The starting design is a nanobody (VHH) modelled against a DUF6385 domain-containing protein from Paenibacillus, where it sits on a patch made mostly of loops.

Target: MSKKTRHCLRKGRSCLPPRCKKNGESKKPCGSNRKPASPFFSEQVFADISTTDDFIALPPQDTSNKSVYSYAVVNKGSEPVLAQVEIGPNGRDYTIDVEEVVPTGATAVVVPARFQRFTRLLVRSLNVGKPTGVTVYFQSQRAR

Starting design: EVQLVESGGGLVQAGGSLRLSCVASGIIIEDYQLAWYRQPPGNERDWVATIFKTSTIYADSVKGRFTVSRDNAKNTLYLQMNSLEPEDTATYYCWDDDNDIWGQGTLVTVSS

The predicted pose of the binder on its target:
Amino acid sequence: MSKKTRHCLRKGRSCLPPRCKKNGESKKPCGSNRKPASPFFSEQVFADISTTDDFIALPPQDTSNKSVYSYAVVNKGSEPVLAQVEIGPNGRDYTIDVEEVVPTGATAVVVPARFQRFTRLLVRSLNVGKPTGVTVYFQSQRAR
Amino acid sequence: EVQLVESGGGLVQAGGSLRLSCVASGIIIEDYQLAWYRQPPGNERDWVATIFKTSTIYADSVKGRFTVSRDNAKNTLYLQMNSLEPEDTATYYCWDDDNDIWGQGTLVTVSS
């Protein structure tokens, strides 16, 4: 399928309208660049979280306009951390979807296995009385 | 019923400080995960800080300038805001994450 009408721009390429013909054929070729829109990247960083024996929930993320997204949990502290991903339809009601232990010095990437509009990460010390410090990144892309 | 009432907003010059309060009724705040959010004019609500037990976490944009705390005797959550910038202009809300209850908000305006 092609394309549309357009101009050969000033560049010294030979561009011809659609049924053209010359090379640079771009279609749109004659130079036309019909590139798809670039994804919008977004990032939210939750730095220097000190864990406790109970889960602390990070803010909910509305994923309705995101094509891909994930959490990264960076554990540069001295003890392991338990990370849990919750998913739910409305930002209030959640179920646990994925859970992962992140050892000292490790980075884990955790993403919901099942899709629901809202997701959030929760973290706690893996072992009672043994807190650690972690930094969490939520990274996402959406089409324009 | 659970209610959260924010106060302490106002007009302040850049570089200044302000302390917001959120008085809770219907819960004992010591037992709940609580958060501050803010809504800049014309924008969506943005997370500011969360407190649960001895753990506090902050958005990168406010870390080092804002401090969340609570006074259990007064059942009140605080947000101490220092080194304020015009970009901190917003309506500030207190949120009870466990019950999904919001306060009505208090407006902070930071002028240059």

Residues are numbered sequentially along each chain, not by an antibody scheme. The binder's CDR2 gathers T50, F52 and I57 around target I56, while Q33 in CDR1 and S55 in CDR2 hydrogen-bond to the target's backbone. Framework W47 rests on target F46 and P59. Binder K53, K63, D97 and D100 form salt bridges with target D54, D48, R120 and R92, respectively.

All structures and outcomes here come from computation rather than from experiment. Each new design adds mutations to the best design so far and is compared with it.

What happens with F52M and S55Y together in CDR2? Binder F52 lies against target D54, F55 and I56, and binder S55 hydrogen-bonds to the backbone of target S50.

Prediction: The design ranks far worse than the start and is dropped. It has no reliable placement on the target. Losing a flat ring or crowding the serine's site could each be responsible.

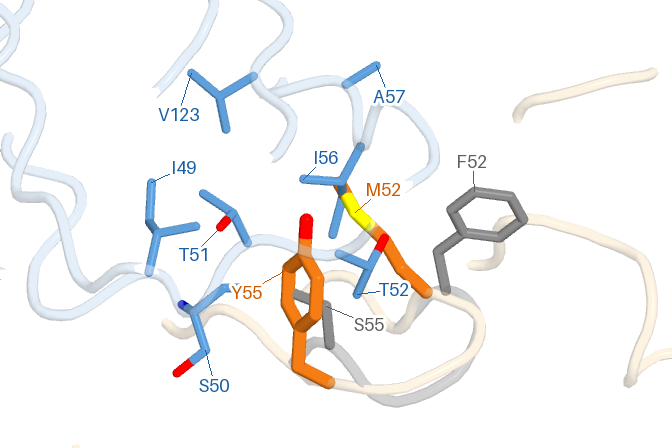
F52M and S55Y are overlaid on the earlier pose near target S50, T52 and I56, with old side chains gray, new ones orange and target residues blue. In every panel, a dashed line is a polar contact in that particular model; a bond that most other predictions lack is treated as absent in the text.

How does D97H in CDR3 fare? The binder's aspartate forms a salt bridge with target R120.

Prediction: It scores above the start and becomes the best design so far. H97 hydrogen-bonds to target R120 and also touches target A57. The ring probably helps by adding packing while keeping a polar contact.

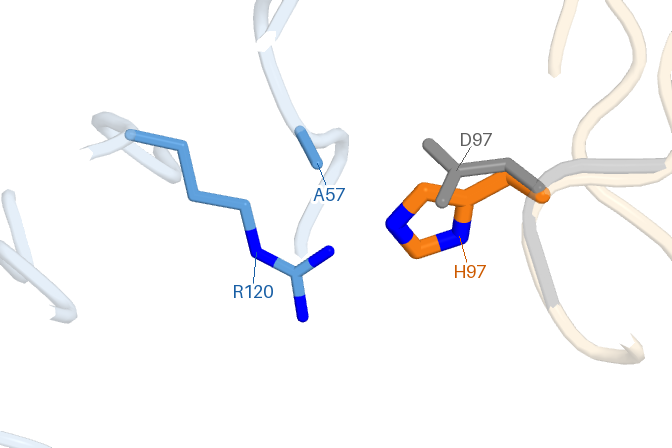
D97H is shown with target A57 and R120, the old binder laid onto the new pose.

What do I57Y in CDR2 and D100Y in CDR3 do together? Binder I57 nestles among target F46, I49 and I56, while binder D100 lies against target R92 and pairs with its charge.

Prediction: The pair scores far below the best design so far, and its position on the target is uncertain. Tyrosine may fit the hydrophobic patch poorly, or the salt bridge may be missed.

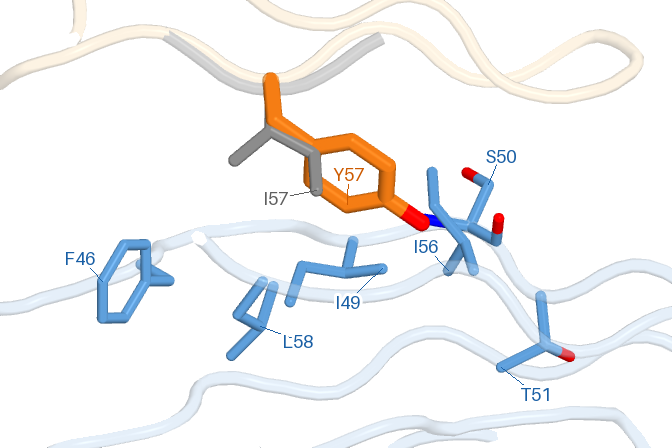
I57Y is overlaid on the earlier pose near target F46, I49 and I56.

What if F52M comes with T54V, also in CDR2? Binder F52 contacts target D54, F55 and I56, whereas binder T54 only grazes target T52.

Prediction: This design ranks far worse, with no dependable pose. Both designs containing F52M fare badly, which casts suspicion on losing the ring, although neither isolates that mutation.

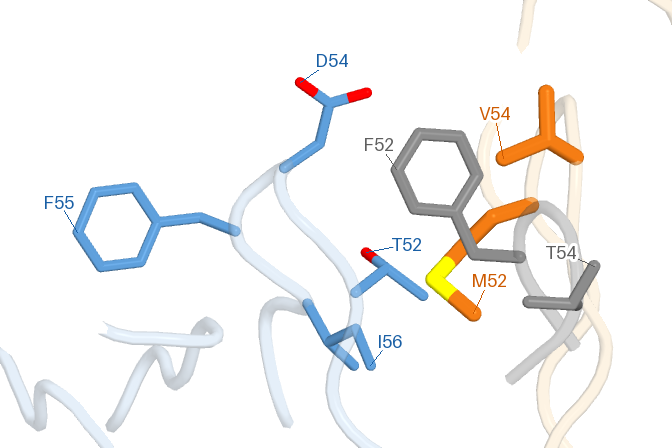
F52M and T54V are shown with target T52, D54, F55 and I56.

What is the effect of S55T? The binder's serine hydrogen-bonds to the backbone of target S50, and threonine adds a methyl group beside the hydroxyl.

Prediction: The design ranks better, so S55T is carried forward with D97H. T55 keeps the hydrogen bond and now also touches target I56. The likely gain is extra hydrophobic contact with the polar anchor left intact.

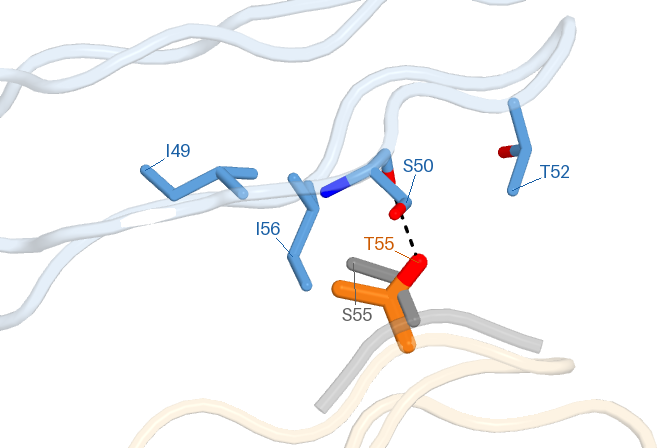
S55T is shown with target I49, S50, T52 and I56.

How do N99D and D100Q, which move a negative charge one place along CDR3, affect the design? Binder N99 has no consistent target contact, while D100 rests on target R92 and forms a salt bridge with it.

Prediction: The pair scores above the best design so far, and both mutations are kept. Q100 still lies along target R92 and now hydrogen-bonds to its backbone. D99 makes no lasting contact, and binder H97 loses its hydrogen bond to target R120. The new backbone bond is a plausible cause of the gain, but neither mutation can be credited alone.

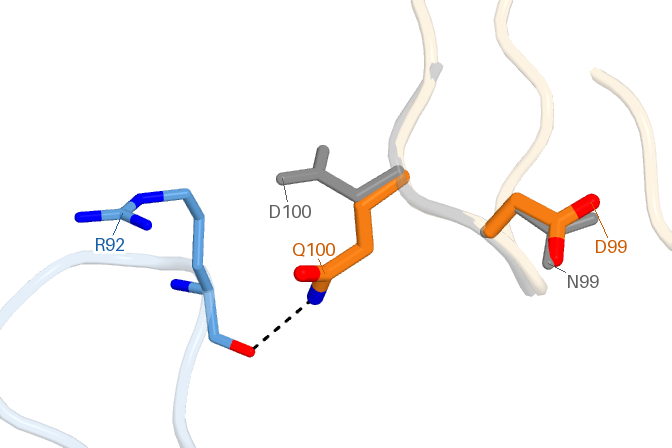
N99D and D100Q are shown with target R92, the old binder laid onto the new pose.

What follows from F52Y with I57L? At this stage binder F52 touches target D54 and I56, and binder I57 touches target F46, I49 and I56.

Prediction: The design ranks worse and is set aside. Y52 keeps the ring's contacts, reaches target T52 and hydrogen-bonds to target D54, but L57 retains only target I49. Binder Q33, T50 and K53 also lose their packing against target A57, I56 and T52, respectively. The looser fit seems to outweigh the added hydrogen bond.

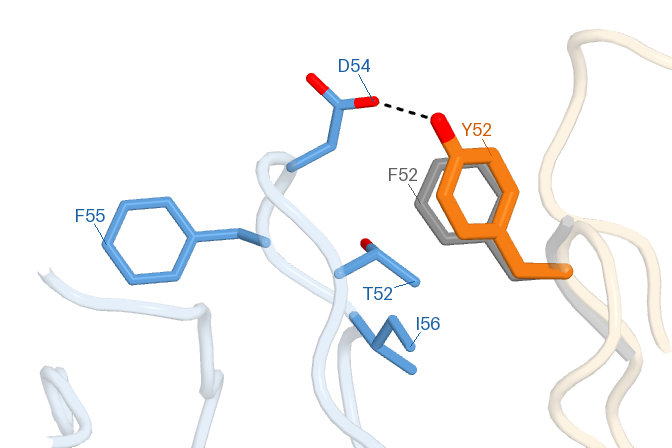
F52Y is shown with target T52, D54, F55 and I56.

What about Q33D in CDR1 combined with F52W? Binder Q33 lies against target I56 and A57 and hydrogen-bonds to the A57 backbone, while binder F52 covers target D54 and I56.

Prediction: The combination scores far below the best design so far, and no clear pose emerges. The short, charged aspartate may miss the backbone, or tryptophan may be too bulky.

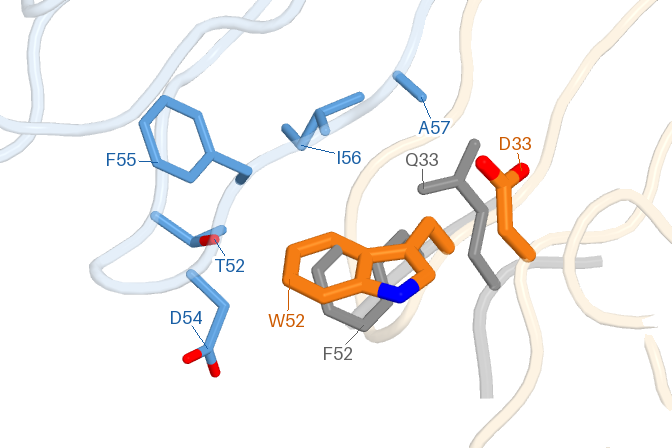
Q33D and F52W are shown with target D54, F55, I56 and A57.

What does Q33N do by itself? Glutamine reaches the backbone of target A57, and asparagine offers the same amide on a chain one carbon shorter.

Prediction: It ranks far worse, and the binder cannot be placed with confidence. Since the amide remains, the result suggests that reach matters here.

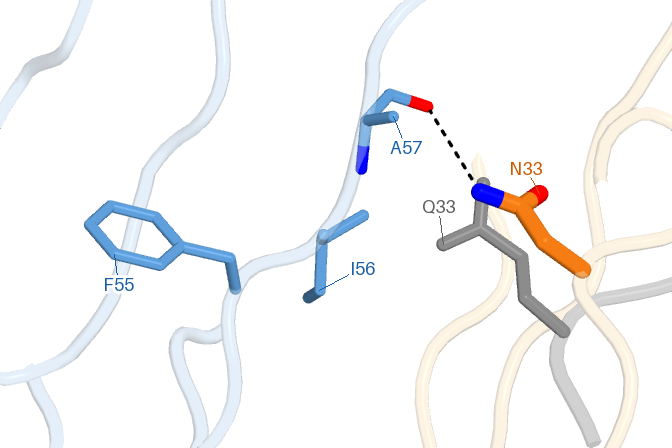
Q33N is shown with target F55, I56 and A57.

How does Q33A compare? It trims the side chain that touches target I56 and A57 down to a methyl group.

Prediction: Alanine scores far below glutamine and leaves the pose unresolved. So small a residue is unlikely to clash, which implies that glutamine's contacts actively help.

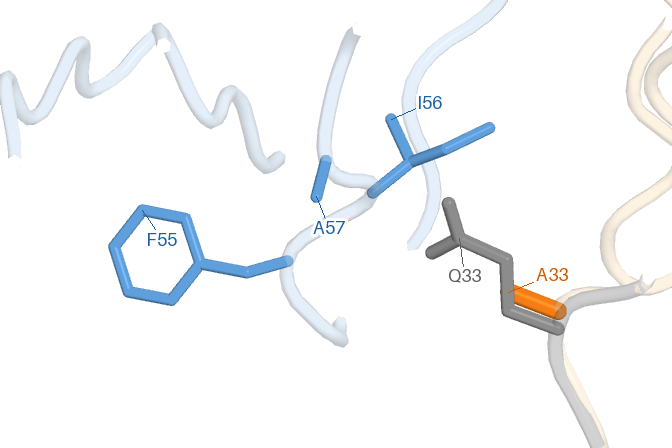
Q33A is overlaid on the earlier pose near target F55, I56 and A57.

What happens with T55N in CDR2? Binder T55 hydrogen-bonds to the backbone of target S50 and leans on target I56.

Prediction: The design ranks far worse. N55 keeps the hydrogen bond but lies against target S50 instead of I56, and the binder shifts. Binder T50, K53 and Q100 lose their packing against target I56, D54 and R92, respectively. Making the bond with a longer amide, in place of the hydroxyl of serine or threonine, may push the interface out of alignment.

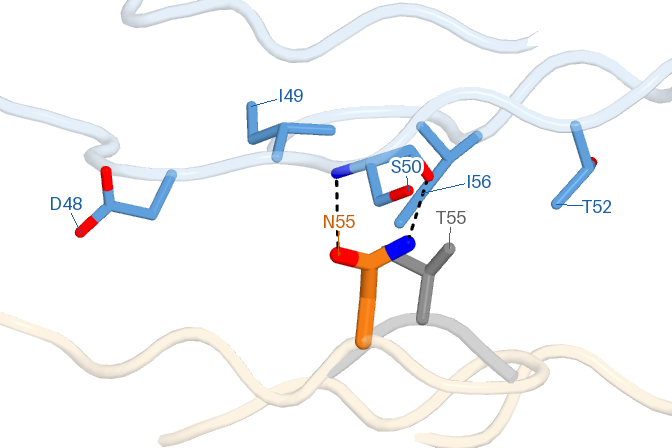
T55N is shown with target I49, S50, T52 and I56.

What does Q33K bring? A long, positively charged side chain replaces the neutral one that bonds to the backbone of target A57.

Prediction: This design scores far below the best design so far and lacks a trustworthy pose. Lysine has the reach, but its charged tip is probably a poor substitute for an amide beside the nonpolar side chains of target I56 and A57.

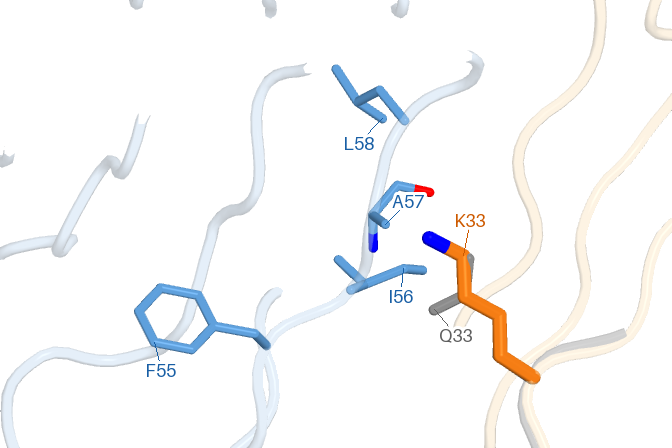
Q33K is overlaid on the earlier pose near target F55, I56, A57 and L58.

How does the hydrophobic mutation Q33I fare? Binder Q33 touches nonpolar target I56 and A57 as well as making its backbone hydrogen bond.

Prediction: Isoleucine ranks far worse, with no settled placement. Its side chain cannot hydrogen-bond, and its branched shape may also fit poorly.

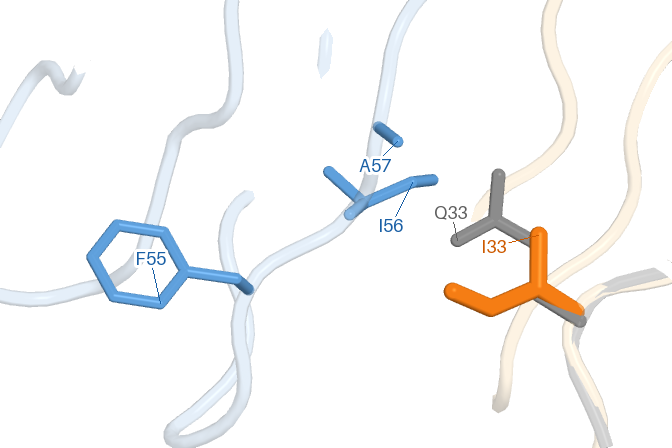
Q33I is overlaid on the earlier pose near target F55, I56 and A57.

What is the effect of K53G in CDR2? Binder K53 lies across target T52 and D54 and forms a salt bridge with the latter.

Prediction: The design scores far below the best design so far. G53 has no stable contact with the target, and binder T50 and I57 both lose touch with target I56. Beyond removing the charge pair, glycine may loosen the loop that positions these neighbours.

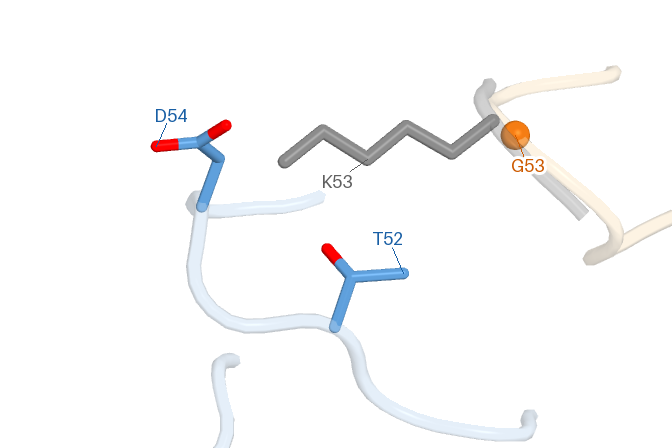
K53G is shown with target T52 and D54.

What do F52W and I57P do together? Binder F52 sits on target D54 and I56, and binder I57 meets target F46, I49 and I56.

Prediction: They rank far worse, and the model finds no convincing pose. Proline could distort the CDR2 backbone and tryptophan could crowd the site, but their effects cannot be separated.

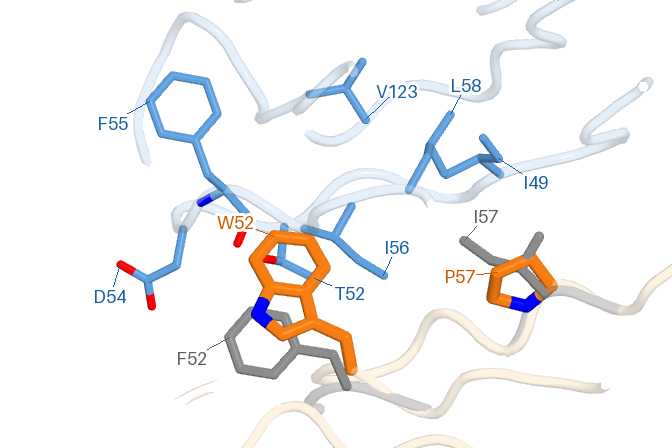
F52W and I57P are overlaid on the earlier pose near target I49, D54, F55 and I56.

What if F52L is paired with Q100G in CDR3? Binder F52 contacts target D54 and I56, while binder Q100 runs along target R92 and bonds to its backbone.

Prediction: The pair scores far below the best design so far, with the binder's position left in doubt. Losing the aromatic ring, the glutamine's contacts or both may explain it.

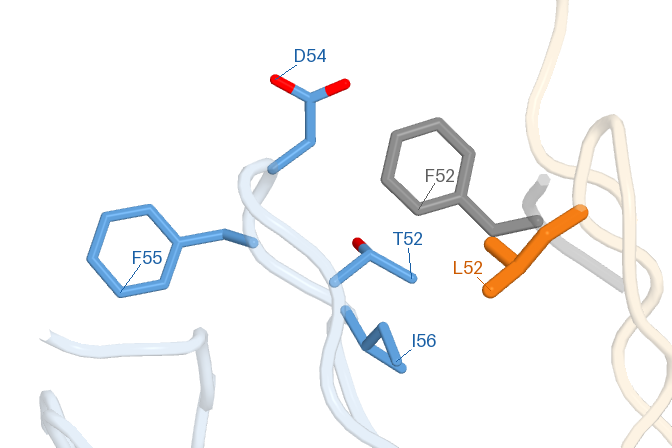
F52L is shown with target T52, D54, F55 and I56.

How does Q100R fare alone? It puts a longer, positive side chain where glutamine touches target R92 and hydrogen-bonds to its backbone.

Prediction: The design ranks about level with the best design so far, so Q100 stays. R100 preserves both interactions with target R92 and adds a salt bridge to target D93. The contacts do not explain why this addition brings no gain.

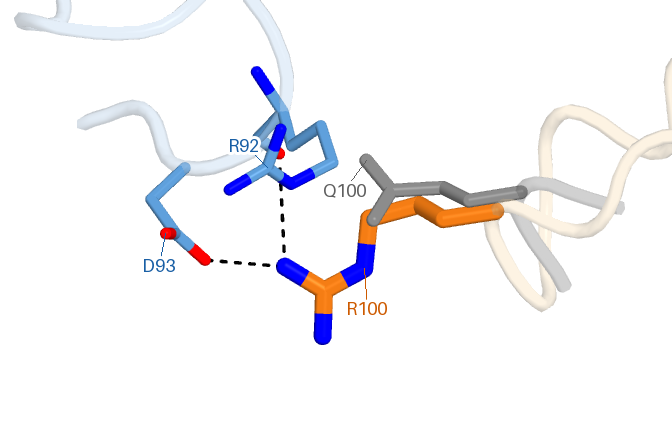
Q100R is shown with target R92 and D93.

What happens with Q33Y? An aromatic ring bearing a hydroxyl replaces the glutamine that touches target I56 and bonds to the backbone of target A57.

Prediction: Tyrosine ranks far worse and yields no reliable pose. Its rigid bulk probably keeps the hydroxyl from sitting where the amide does.

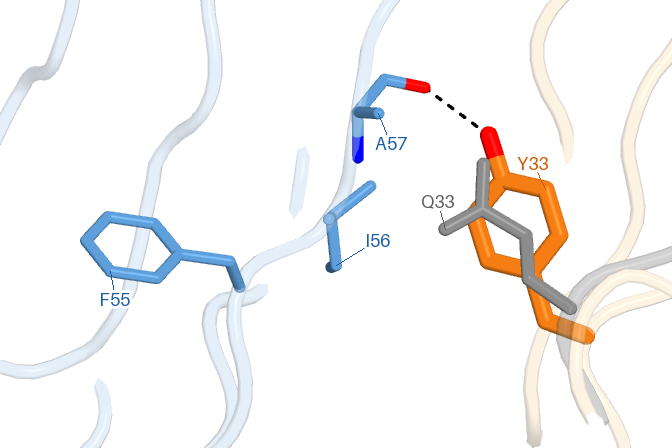
Q33Y is shown with target F55, I56 and A57.

The best design overall carries S55T, D97H, N99D and D100Q. It ranks far better than the start, and its interface is predicted with confidence.

Final design: EVQLVESGGGLVQAGGSLRLSCVASGIIIEDYQLAWYRQPPGNERDWVATIFKTTTIYADSVKGRFTVSRDNAKNTLYLQMNSLEPEDTATYYCWDHDDQIWGQGTLVTVSS

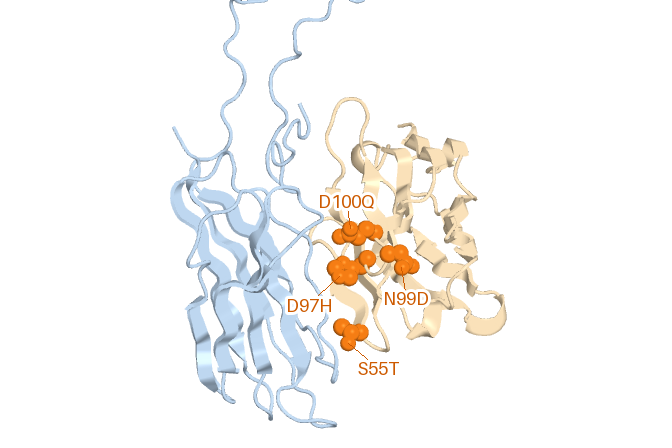
The final complex is shown with the target pale blue, the binder pale orange and the side chains that differ from the start as orange spheres.

Against this target, the predictions favor a close fit around target I56, held by hydrogen bonds to the backbone of the target's loops. Binder position 33 calls for glutamine, since every replacement tried scores far below it. Position 55 does best with threonine, which bonds to target S50 while touching I56, and position 53 favors lysine over glycine opposite target D54. Binder F52 and I57 appear worth keeping for their hydrophobic packing, although they are only changed in paired mutations. Binder W47, T50 and K63 also contact the target but remain untested.

In CDR3, the predictions prefer histidine to aspartate at position 97, though H97 is not among the final contacts. Position 100 accepts glutamine or arginine, both long enough to lie along target R92 and both bonding to its backbone. The changes to avoid are replacing Q33, stripping away the side chain at position 53, and reshaping the CDR2 residues that surround target I56, even when that offers a new hydrogen bond.